# Side-chain swaps in a minibinder against a Synergistota flavodoxin family protein

This site on a flavodoxin family protein from Synergistota poses a mixed chemical problem: a binder must accommodate charged helices, exposed backbone groups and a partly nonpolar N-terminal loop, while compensating for the water it displaces. The starting design is a helical minibinder of 83 residues. All structures and effects on binding described here come from computational prediction, not measurement.

Target sequence: MFQIKLQGGVTVKKILGILGSPRKGGNSETLVERVLGCAGDRGAMTDVIRLQGLKLSGCIDCRKCWSRGSPCVIDDDMGKVHERIREADVLVFASPLYWYTWSSQMKPVWDRFLPFLHDEAGWDLKGKKAVLVATAGDDKPDAFDGMAFSFRTSCELLGLDHMEPLLAHGVYEVGDVKRGKWLEMAEELGRSL

Starting binder: GMSKKEIEAQAVAAVEELMATNAMVRALDREEDAIEIELEEQGGEDEEKKEALEEIEEEKDALKAEIKAIEAQIQALLEMFQQ

The two are predicted to dock like this:
């Protein structure tokens, strides 16, 4: 991770959006792009990884990331995801709510966080911030409770400094998130990163 | 090569360019949002508004490519600074 103070006190922050949406241009993608865009207005370097289309298997619980040191030994696209996570100062997890939890695109990323938990590898996520950006067609006030609990509990285990989430209810069709308050909230979130 | 002060100055200038380019994308985002709201209110049938949205998308794509080039320049400068 590169952290230098520029002349005039400007710090170049790296923000990574991890997008679990299966569809291009969907509501969760629209939100994370707006969050990152507004962070970029303030000089952050931003990047988005669309997980759809990457070869990401689940964790096989071999624990070789511990016995041989990080990284994970599975040779798929997760190595690129891990490297970009290691480089980022802020992680934005963006996912639609499918069956009250993470999309299937996102879940393998969480499953394969073991390299970030052991002391012997020299990998750690302490000092990084994390935020959840989620969308659901469901309007129930508790629709995100399971995903939010999973996020908070996982972040606490990893030492990530988790932030107040953006949880967009009642957005189903492509473009729905552009109505109402959600884009303004995304912009406020981006400015806070 | 370049001194650390010269690297830092170039990085600051690149960050300033990054911010300006992002602001241009943001302005297009707001224009796009307004047009999409109007188009939805008209049942999605206004061909002139559809064409405007396509042009905005093309312009945003070009600016986003420029943003990535600027970010690559910043990354390279940061790596040079740490050597």
């Amino acid at each position: 991770m590169f952290q230098i103070k520029l002349q005039g006190g400007v710090t170049v922050k790296k923000i990574l959006g991890i997008l679990g949406s299966p569809r291009k241009g969907g509501n969760s993608e629209t939100l994370v792009e707006r969050v990152l865009g507004c962070a970029g207005d303030r000089g952050a370097m931003t990047d988005v990884i669309r997980l759809q289309g990457l070869k990401l298997s689940g964790c096989i619980d071999c624990r070789k990331c511990w016995s041989r040191g990080s990284p994970c030994v599975i040779d798929d696209d997760m190595g690129k995801v891990h490297e970009r996570i290691r480089e980022a100062d802020v992680l934005v997890f963006a996912s639609p709510l499918y069956w009250y939890t993470w999309s299937s695109q996102m879940k393998p990323v969480w499953d394969r966080f073991l390299p970030f938990l052991h002391d012997e590898a020299g990998w750690d996520l302490k000092g990084k911030k994390a935020v959840l950006v989620a969308t659901a067609g469901d309007d129930k006030p508790d629709a995100f409770d399971g995903m939010a609990f999973s996020f908070r509990t996982s972040c606490e285990l990893l030492g990530l400094d988790h932030m107040e989430p953006l949880l967009a209810h009642g957005v189903y069709e492509v473009g729905d998130v552009k109505r109402g308050k959600w884009l303004e909230m995304a912009e406020e979130l981006g400015r806070s990163l | 090569g370049m001194s650390k002060k010269e690297i830092e100055a170039q990085a600051v200038a690149a960050v300033e360019e990054l911010m300006a380019t992002n602001a241009m994308v943001r302005a297009l985002d707001r224009e796009e949002d307004a047009i999409e709201i109007e188009l939805e209110e008209q049942g999605g049938e206004d061909e002139e508004k559809k064409e405007a949205l396509e042009e905005i998308e093309e312009e945003k794509d070009a600016l986003k490519a420029e943003i990535k080039a600027i970010e690559a320049q910043i990354q390279a400068l940061l790596e040079m600074f740490q050597q």

Each mutant is made from, and compared with, the best design so far, called the current lead.

## 1. E32Y/D33Y

The double swap E32Y/D33Y in helix 1 is predicted to be deleterious. Binder Asp33 forms a salt bridge with target Arg34, whereas Tyr33 lies against target Gly25 and Glu29 in a different binding pose. Position 32 has no persistent contact either way. Losing the charge pair is a plausible cause, although the swaps are not separated.

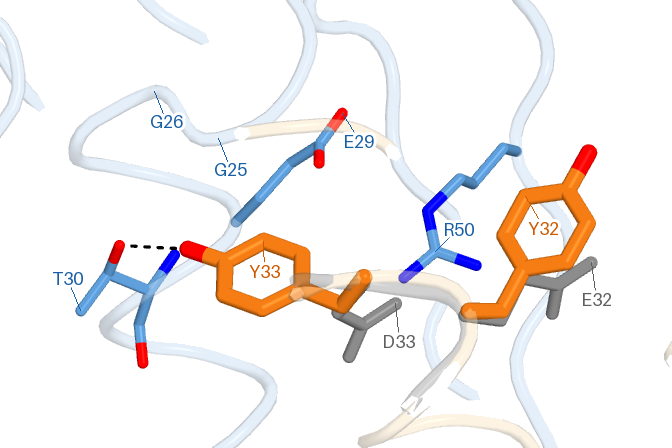
E32Y/D33Y near target Gly25 and Glu29, with the old binder overlaid on the new pose (old side chains gray, new ones orange, target residues blue). Dashes in these pictures mark polar contacts in a single prediction; only those that persist from model to model count as bonds in the text.

## 2. E8R

E8R gives a large predicted loss. Binder Glu8, in helix 1, rests against target Leu6 and Gln7 and hydrogen-bonds to the Gln7 backbone. With arginine, the binder cannot be placed reliably, so a poor fit of the longer, positive side chain against this loop is only an inference.

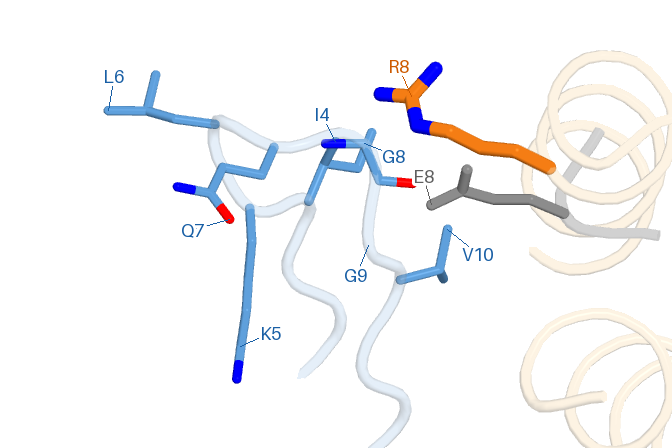
E8R beside target residues Ile4 to Val10.

## 3. E8Q/E79I

E8Q/E79I is predicted to be neutral. Binder Gln8 loses the contacts with target Gln7 and only grazes Leu6, while binder Asp33 gains a salt bridge to target Lys178. Position 79, in helix 2, remains without a lasting partner. A negative charge at position 8 thus appears dispensable.

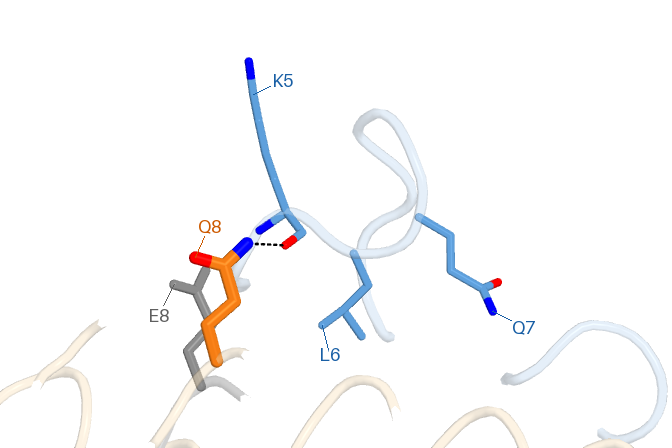
E8Q beside target Lys5, Leu6 and Gln7.

## 4. E71A

E71A is computed to be unfavorable. From helix 2, binder Glu71 contacts Met45 on a target strand and hydrogen-bonds to the backbone of Thr46. Alanine keeps the Met45 contact but cannot form that bond. Binder Lys68 also loses its bond to Thr46, and binder Arg26 its contact with target Cys38, suggesting that Glu71 helps seat the wider interface.

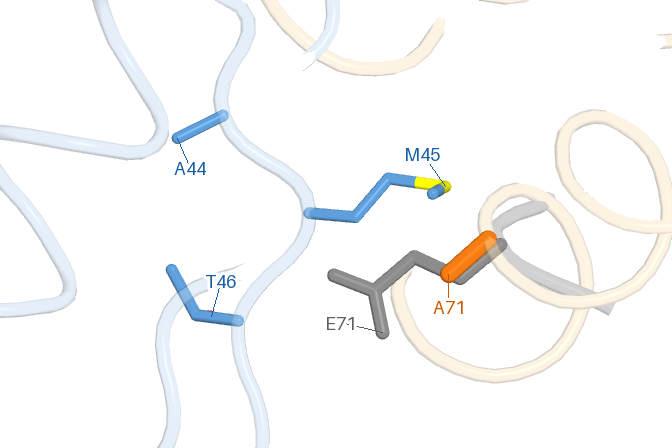
E71A facing target Ala44, Met45 and Thr46.

## 5. K68H/E79V

Predicted binding is essentially unchanged by K68H/E79V, both in helix 2. His68 gives up the lysine's hydrogen bond to the target Thr46 backbone, Val79 finds no stable partner, and binder Phe81 gains contact with target Leu6. The Lys68 bond seems expendable, or its loss is offset.

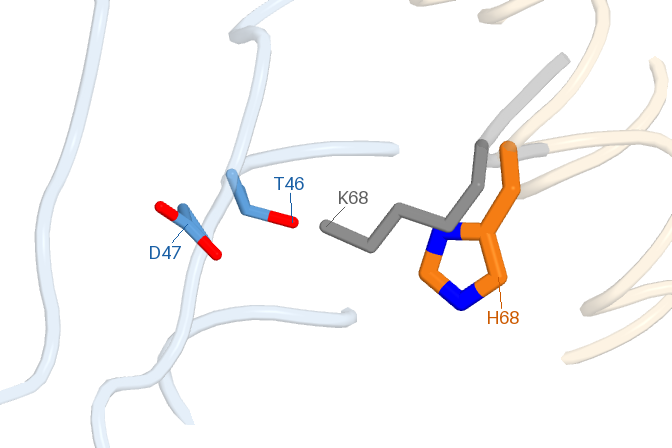
K68H near target Thr46 and Asp47.

## 6. M19N

M19N is predicted to destabilize the complex severely. Binder Met19, in helix 1, lies across target Asp41, Arg42 and Gly43, where a helix gives way to a loop. The mutant has no dependable modelled pose. Shorter, polar asparagine probably cannot cover this surface as flexible, nonpolar methionine does.

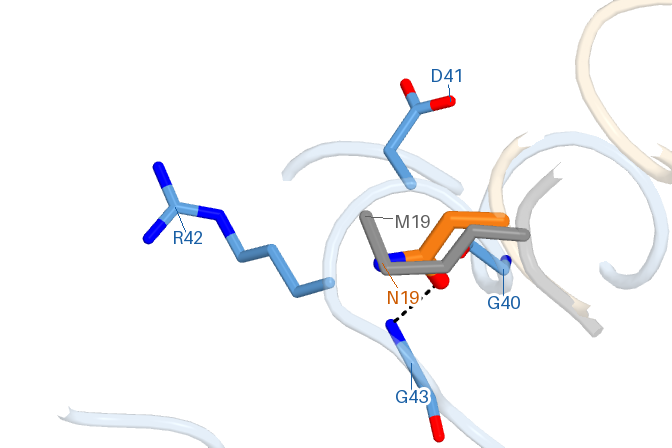
M19N beside target residues Gly40 to Gly43.

## 7. R26K/F81Y

R26K/F81Y is computed to be strongly unfavorable. Binder Arg26, in helix 1, pairs with target Asp41, lies against Gly37 and Cys38, and hydrogen-bonds to the Gly37 backbone. Binder Phe81, in helix 2, has no persistent contact. The mutant's placement is uncertain, but lysine, despite keeping the charge, may be unable to bridge these partners as the broad guanidinium group does.

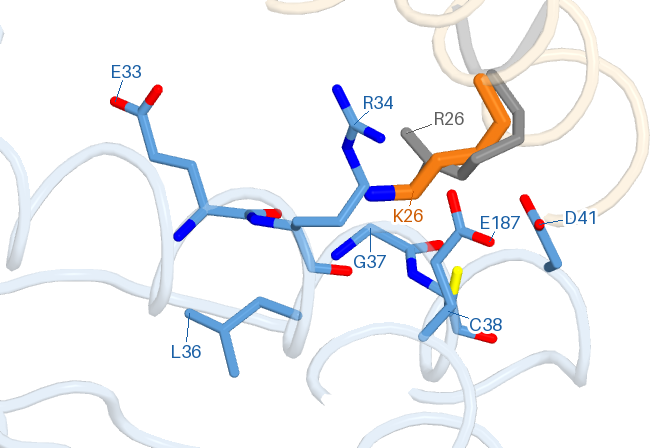
R26K overlaid on the earlier design's pose, near target Gly37, Cys38 and Asp41.

## 8. F81Y

On its own, F81Y is predicted to be beneficial, and this mutant replaces the starting design as the current lead. Neither ring touches the target consistently, so the contacts do not explain the gain. The result points to R26K as the damaging swap in mutant 7.

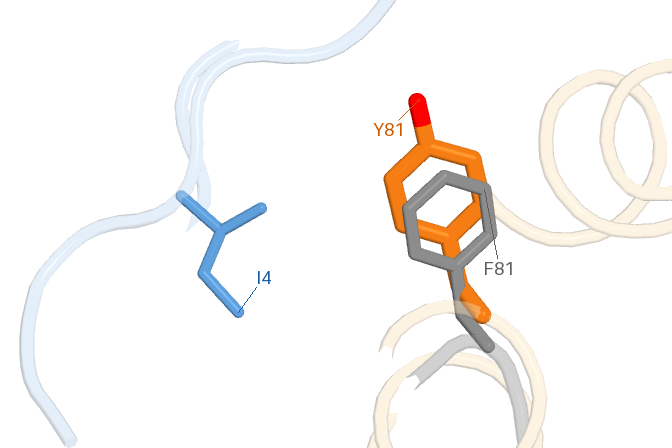
F81Y shown with target Ile4.

## 9. E40W/L78M

E40W/L78M yields a predicted gain, and both swaps are carried forward. In helix 1, Trp40 trades the glutamate's salt bridge with target Arg179 for packing against that residue, an arrangement that aromatic rings often favor. In helix 2, Met78 keeps the leucine's contact with target Val12 but not with Ile4.

Binder Arg30 and Asp33 gain salt bridges to target Glu187 and Lys178, respectively, while binder Glu8 and Gln82 lose packing against target Gln7 and Ile4. Neither swap can be credited alone.

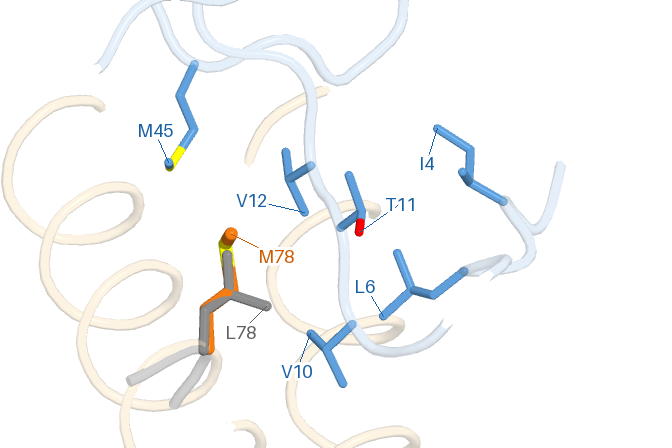
L78M among target Ile4, Val12 and Met45.

## 10. V12M/Y81K

V12M/Y81K is predicted to destabilize the complex. Binder Val12, in helix 1, sits against target Leu6, whereas methionine only brushes Leu6 and Val10. Binder Lys81 adds a hydrogen bond to the target Val10 backbone. Looser packing, removal of the tyrosine, or both may outweigh that bond.

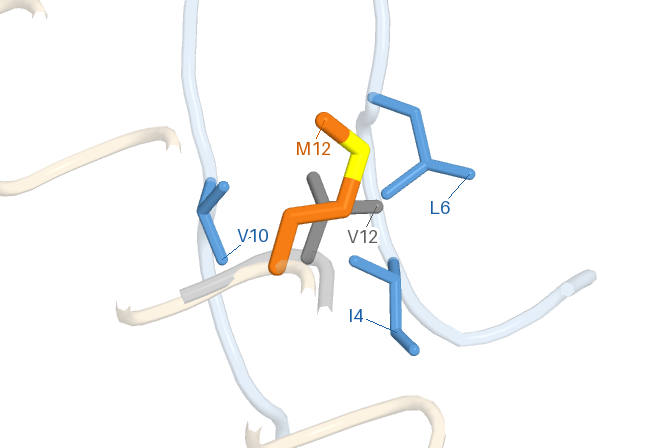
V12M near target Ile4, Leu6 and Val10.

## 11. M19I

A predicted loss follows from M19I. Isoleucine still meets target Asp41, Arg42 and Gly43, but binder Arg26 now lies close to the like-charged target Arg34. The branched side chain may shift how helix 1 sits in this lead, although its own contacts reveal no defect.

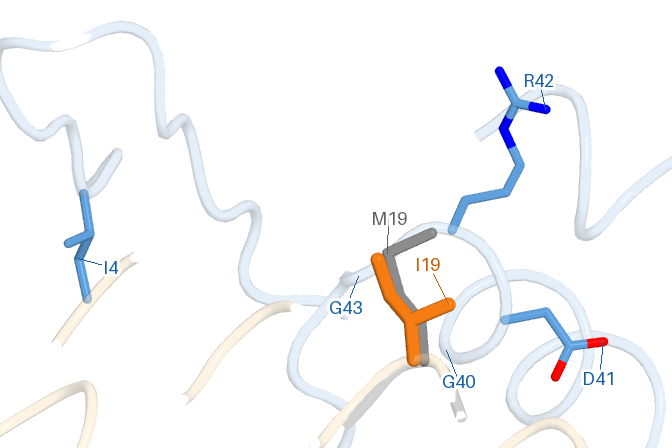
M19I with target Ile4 and Gly40 to Gly43.

## 12. A11Y/K64Q

A11Y/K64Q is predicted to be highly deleterious. Binder Ala11, in helix 1, scarcely reaches target Leu6, while tyrosine engages target Ile4, Leu6 and Val12. In helix 2, Gln64 loses the lysine's marginal contact with target Glu33, and Tyr81 gains one with Leu6.

However, binder Val12 leaves target Leu6, and binder Met19 leaves target Asp41. The bulky ring may win its contacts by displacing existing ones, though K64Q could also contribute.

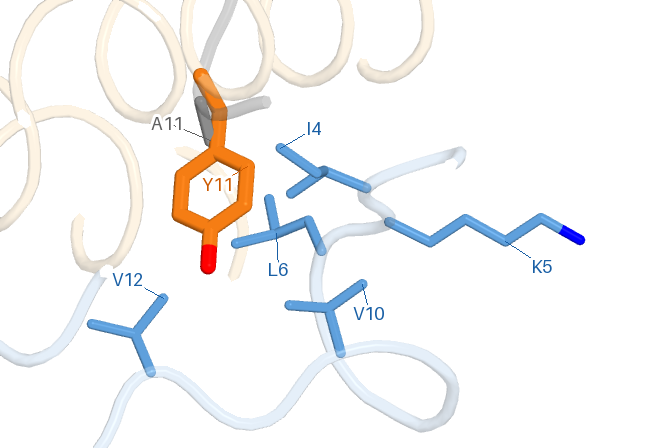
A11Y among target Ile4, Leu6 and Val12.

## 13. A11I/A23I

A11I/A23I is predicted to stabilize the complex, and the mutant becomes the current lead. Both helix 1 alanines make only glancing contacts, with target Leu6 and Asp41, respectively. Ile11 now rests on target Val10, while Ile23 lies against Asp41 and hydrogen-bonds to it through its own backbone.

Binder Glu8 also gains target Val10 and binder Met19 gains target Phe2, although binder Leu18 loses target Gly43. Together, the isoleucines probably fill space that the alanines leave open.

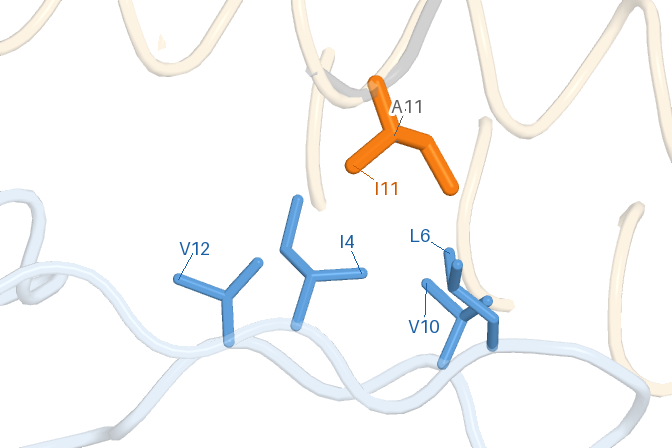
A11I among target Ile4, Leu6, Val10 and Val12.

## 14. W40D/E58A

The computed effect of W40D/E58A is neutral, and the current lead stands. Asp40 replaces the tryptophan's packing against target Arg179 with a salt bridge, so either chemistry appears acceptable. Position 58, in helix 2, has no lasting contact before or after. Binder Asp33 gains packing against target Lys178, while binder Arg26 approaches the positive target Arg34.

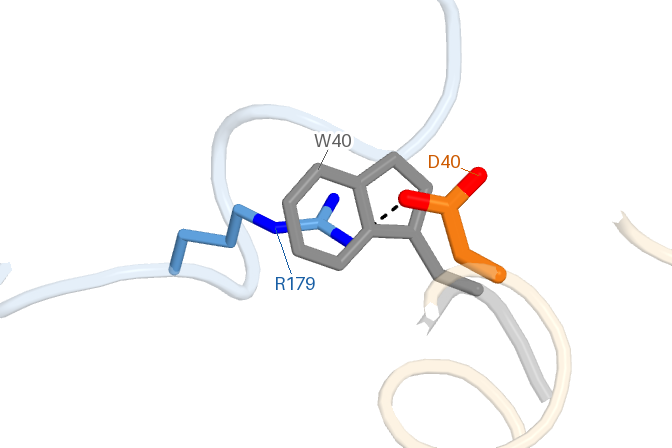
W40D facing target Arg179.

## 15. V12E/M19I

V12E/M19I leaves predicted binding about the same and is not retained. Binder Glu12 reaches target Leu6, which the valine no longer contacts in this lead. Ile19 keeps target Asp41, Arg42 and Gly43 but loses Phe2. Since M19I alone is a predicted loss in mutant 11, either Glu12 compensates or the newer background tolerates isoleucine better.

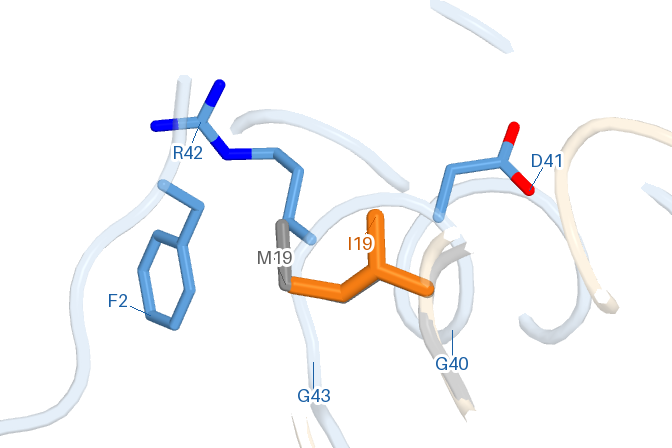
M19I with target Phe2 and Gly40 to Gly43.

## 16. M78L

The reversion M78L is predicted to be neutral, so methionine stays. Binder Met78 touches target Thr11 and Val12, whereas leucine keeps only Val12, and binder Met19 loses target Phe2. Either nonpolar side chain seems adequate in this background.

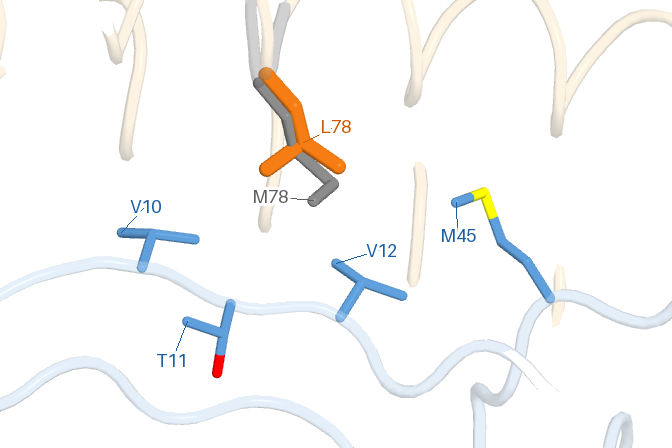
M78L near target Val10, Thr11, Val12 and Met45.

## The final design and what the target favors

The best design is mutant 13, which carries A11I/A23I/E40W/L78M/F81Y relative to the start. Its predicted binding is far better than that of the starting design, and its interface is modelled with confidence.

Final binder: GMSKKEIEAQIVAAVEELMATNIMVRALDREEDAIEIELWEQGGEDEEKKEALEEIEEEKDALKAEIKAIEAQIQALMEMYQQ

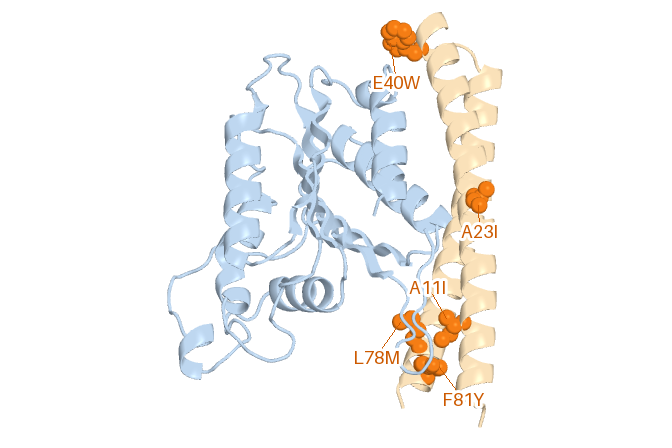
The final complex, with the target pale blue, the binder pale orange and side chains that differ from the start as orange spheres.

At the center of the site, the predictions favor methionine at binder position 19 and arginine at 26, covering the target from Gly37 to Gly43. They also favor glutamate at 71 to hydrogen-bond to the target Thr46 backbone. Binder Asp29, Asp33 and Glu36 complement target Arg34 and Lys178, although none is tested alone, and position 40 accepts tryptophan or aspartate opposite target Arg179.

Around this center, the predictions favor medium-sized nonpolar side chains: isoleucines at 11 and 23, tested as a pair, and methionine or leucine at 78. Tyrosine is preferred to phenylalanine at 81, and it touches target Val10 in the final model.

The predictions argue against arginine at 8, asparagine at 19 and alanine at 71, and suggest caution with isoleucine at 19. On the evidence of paired swaps, they also disfavor lysine at 26 and, less certainly, tyrosine at 11 or 33.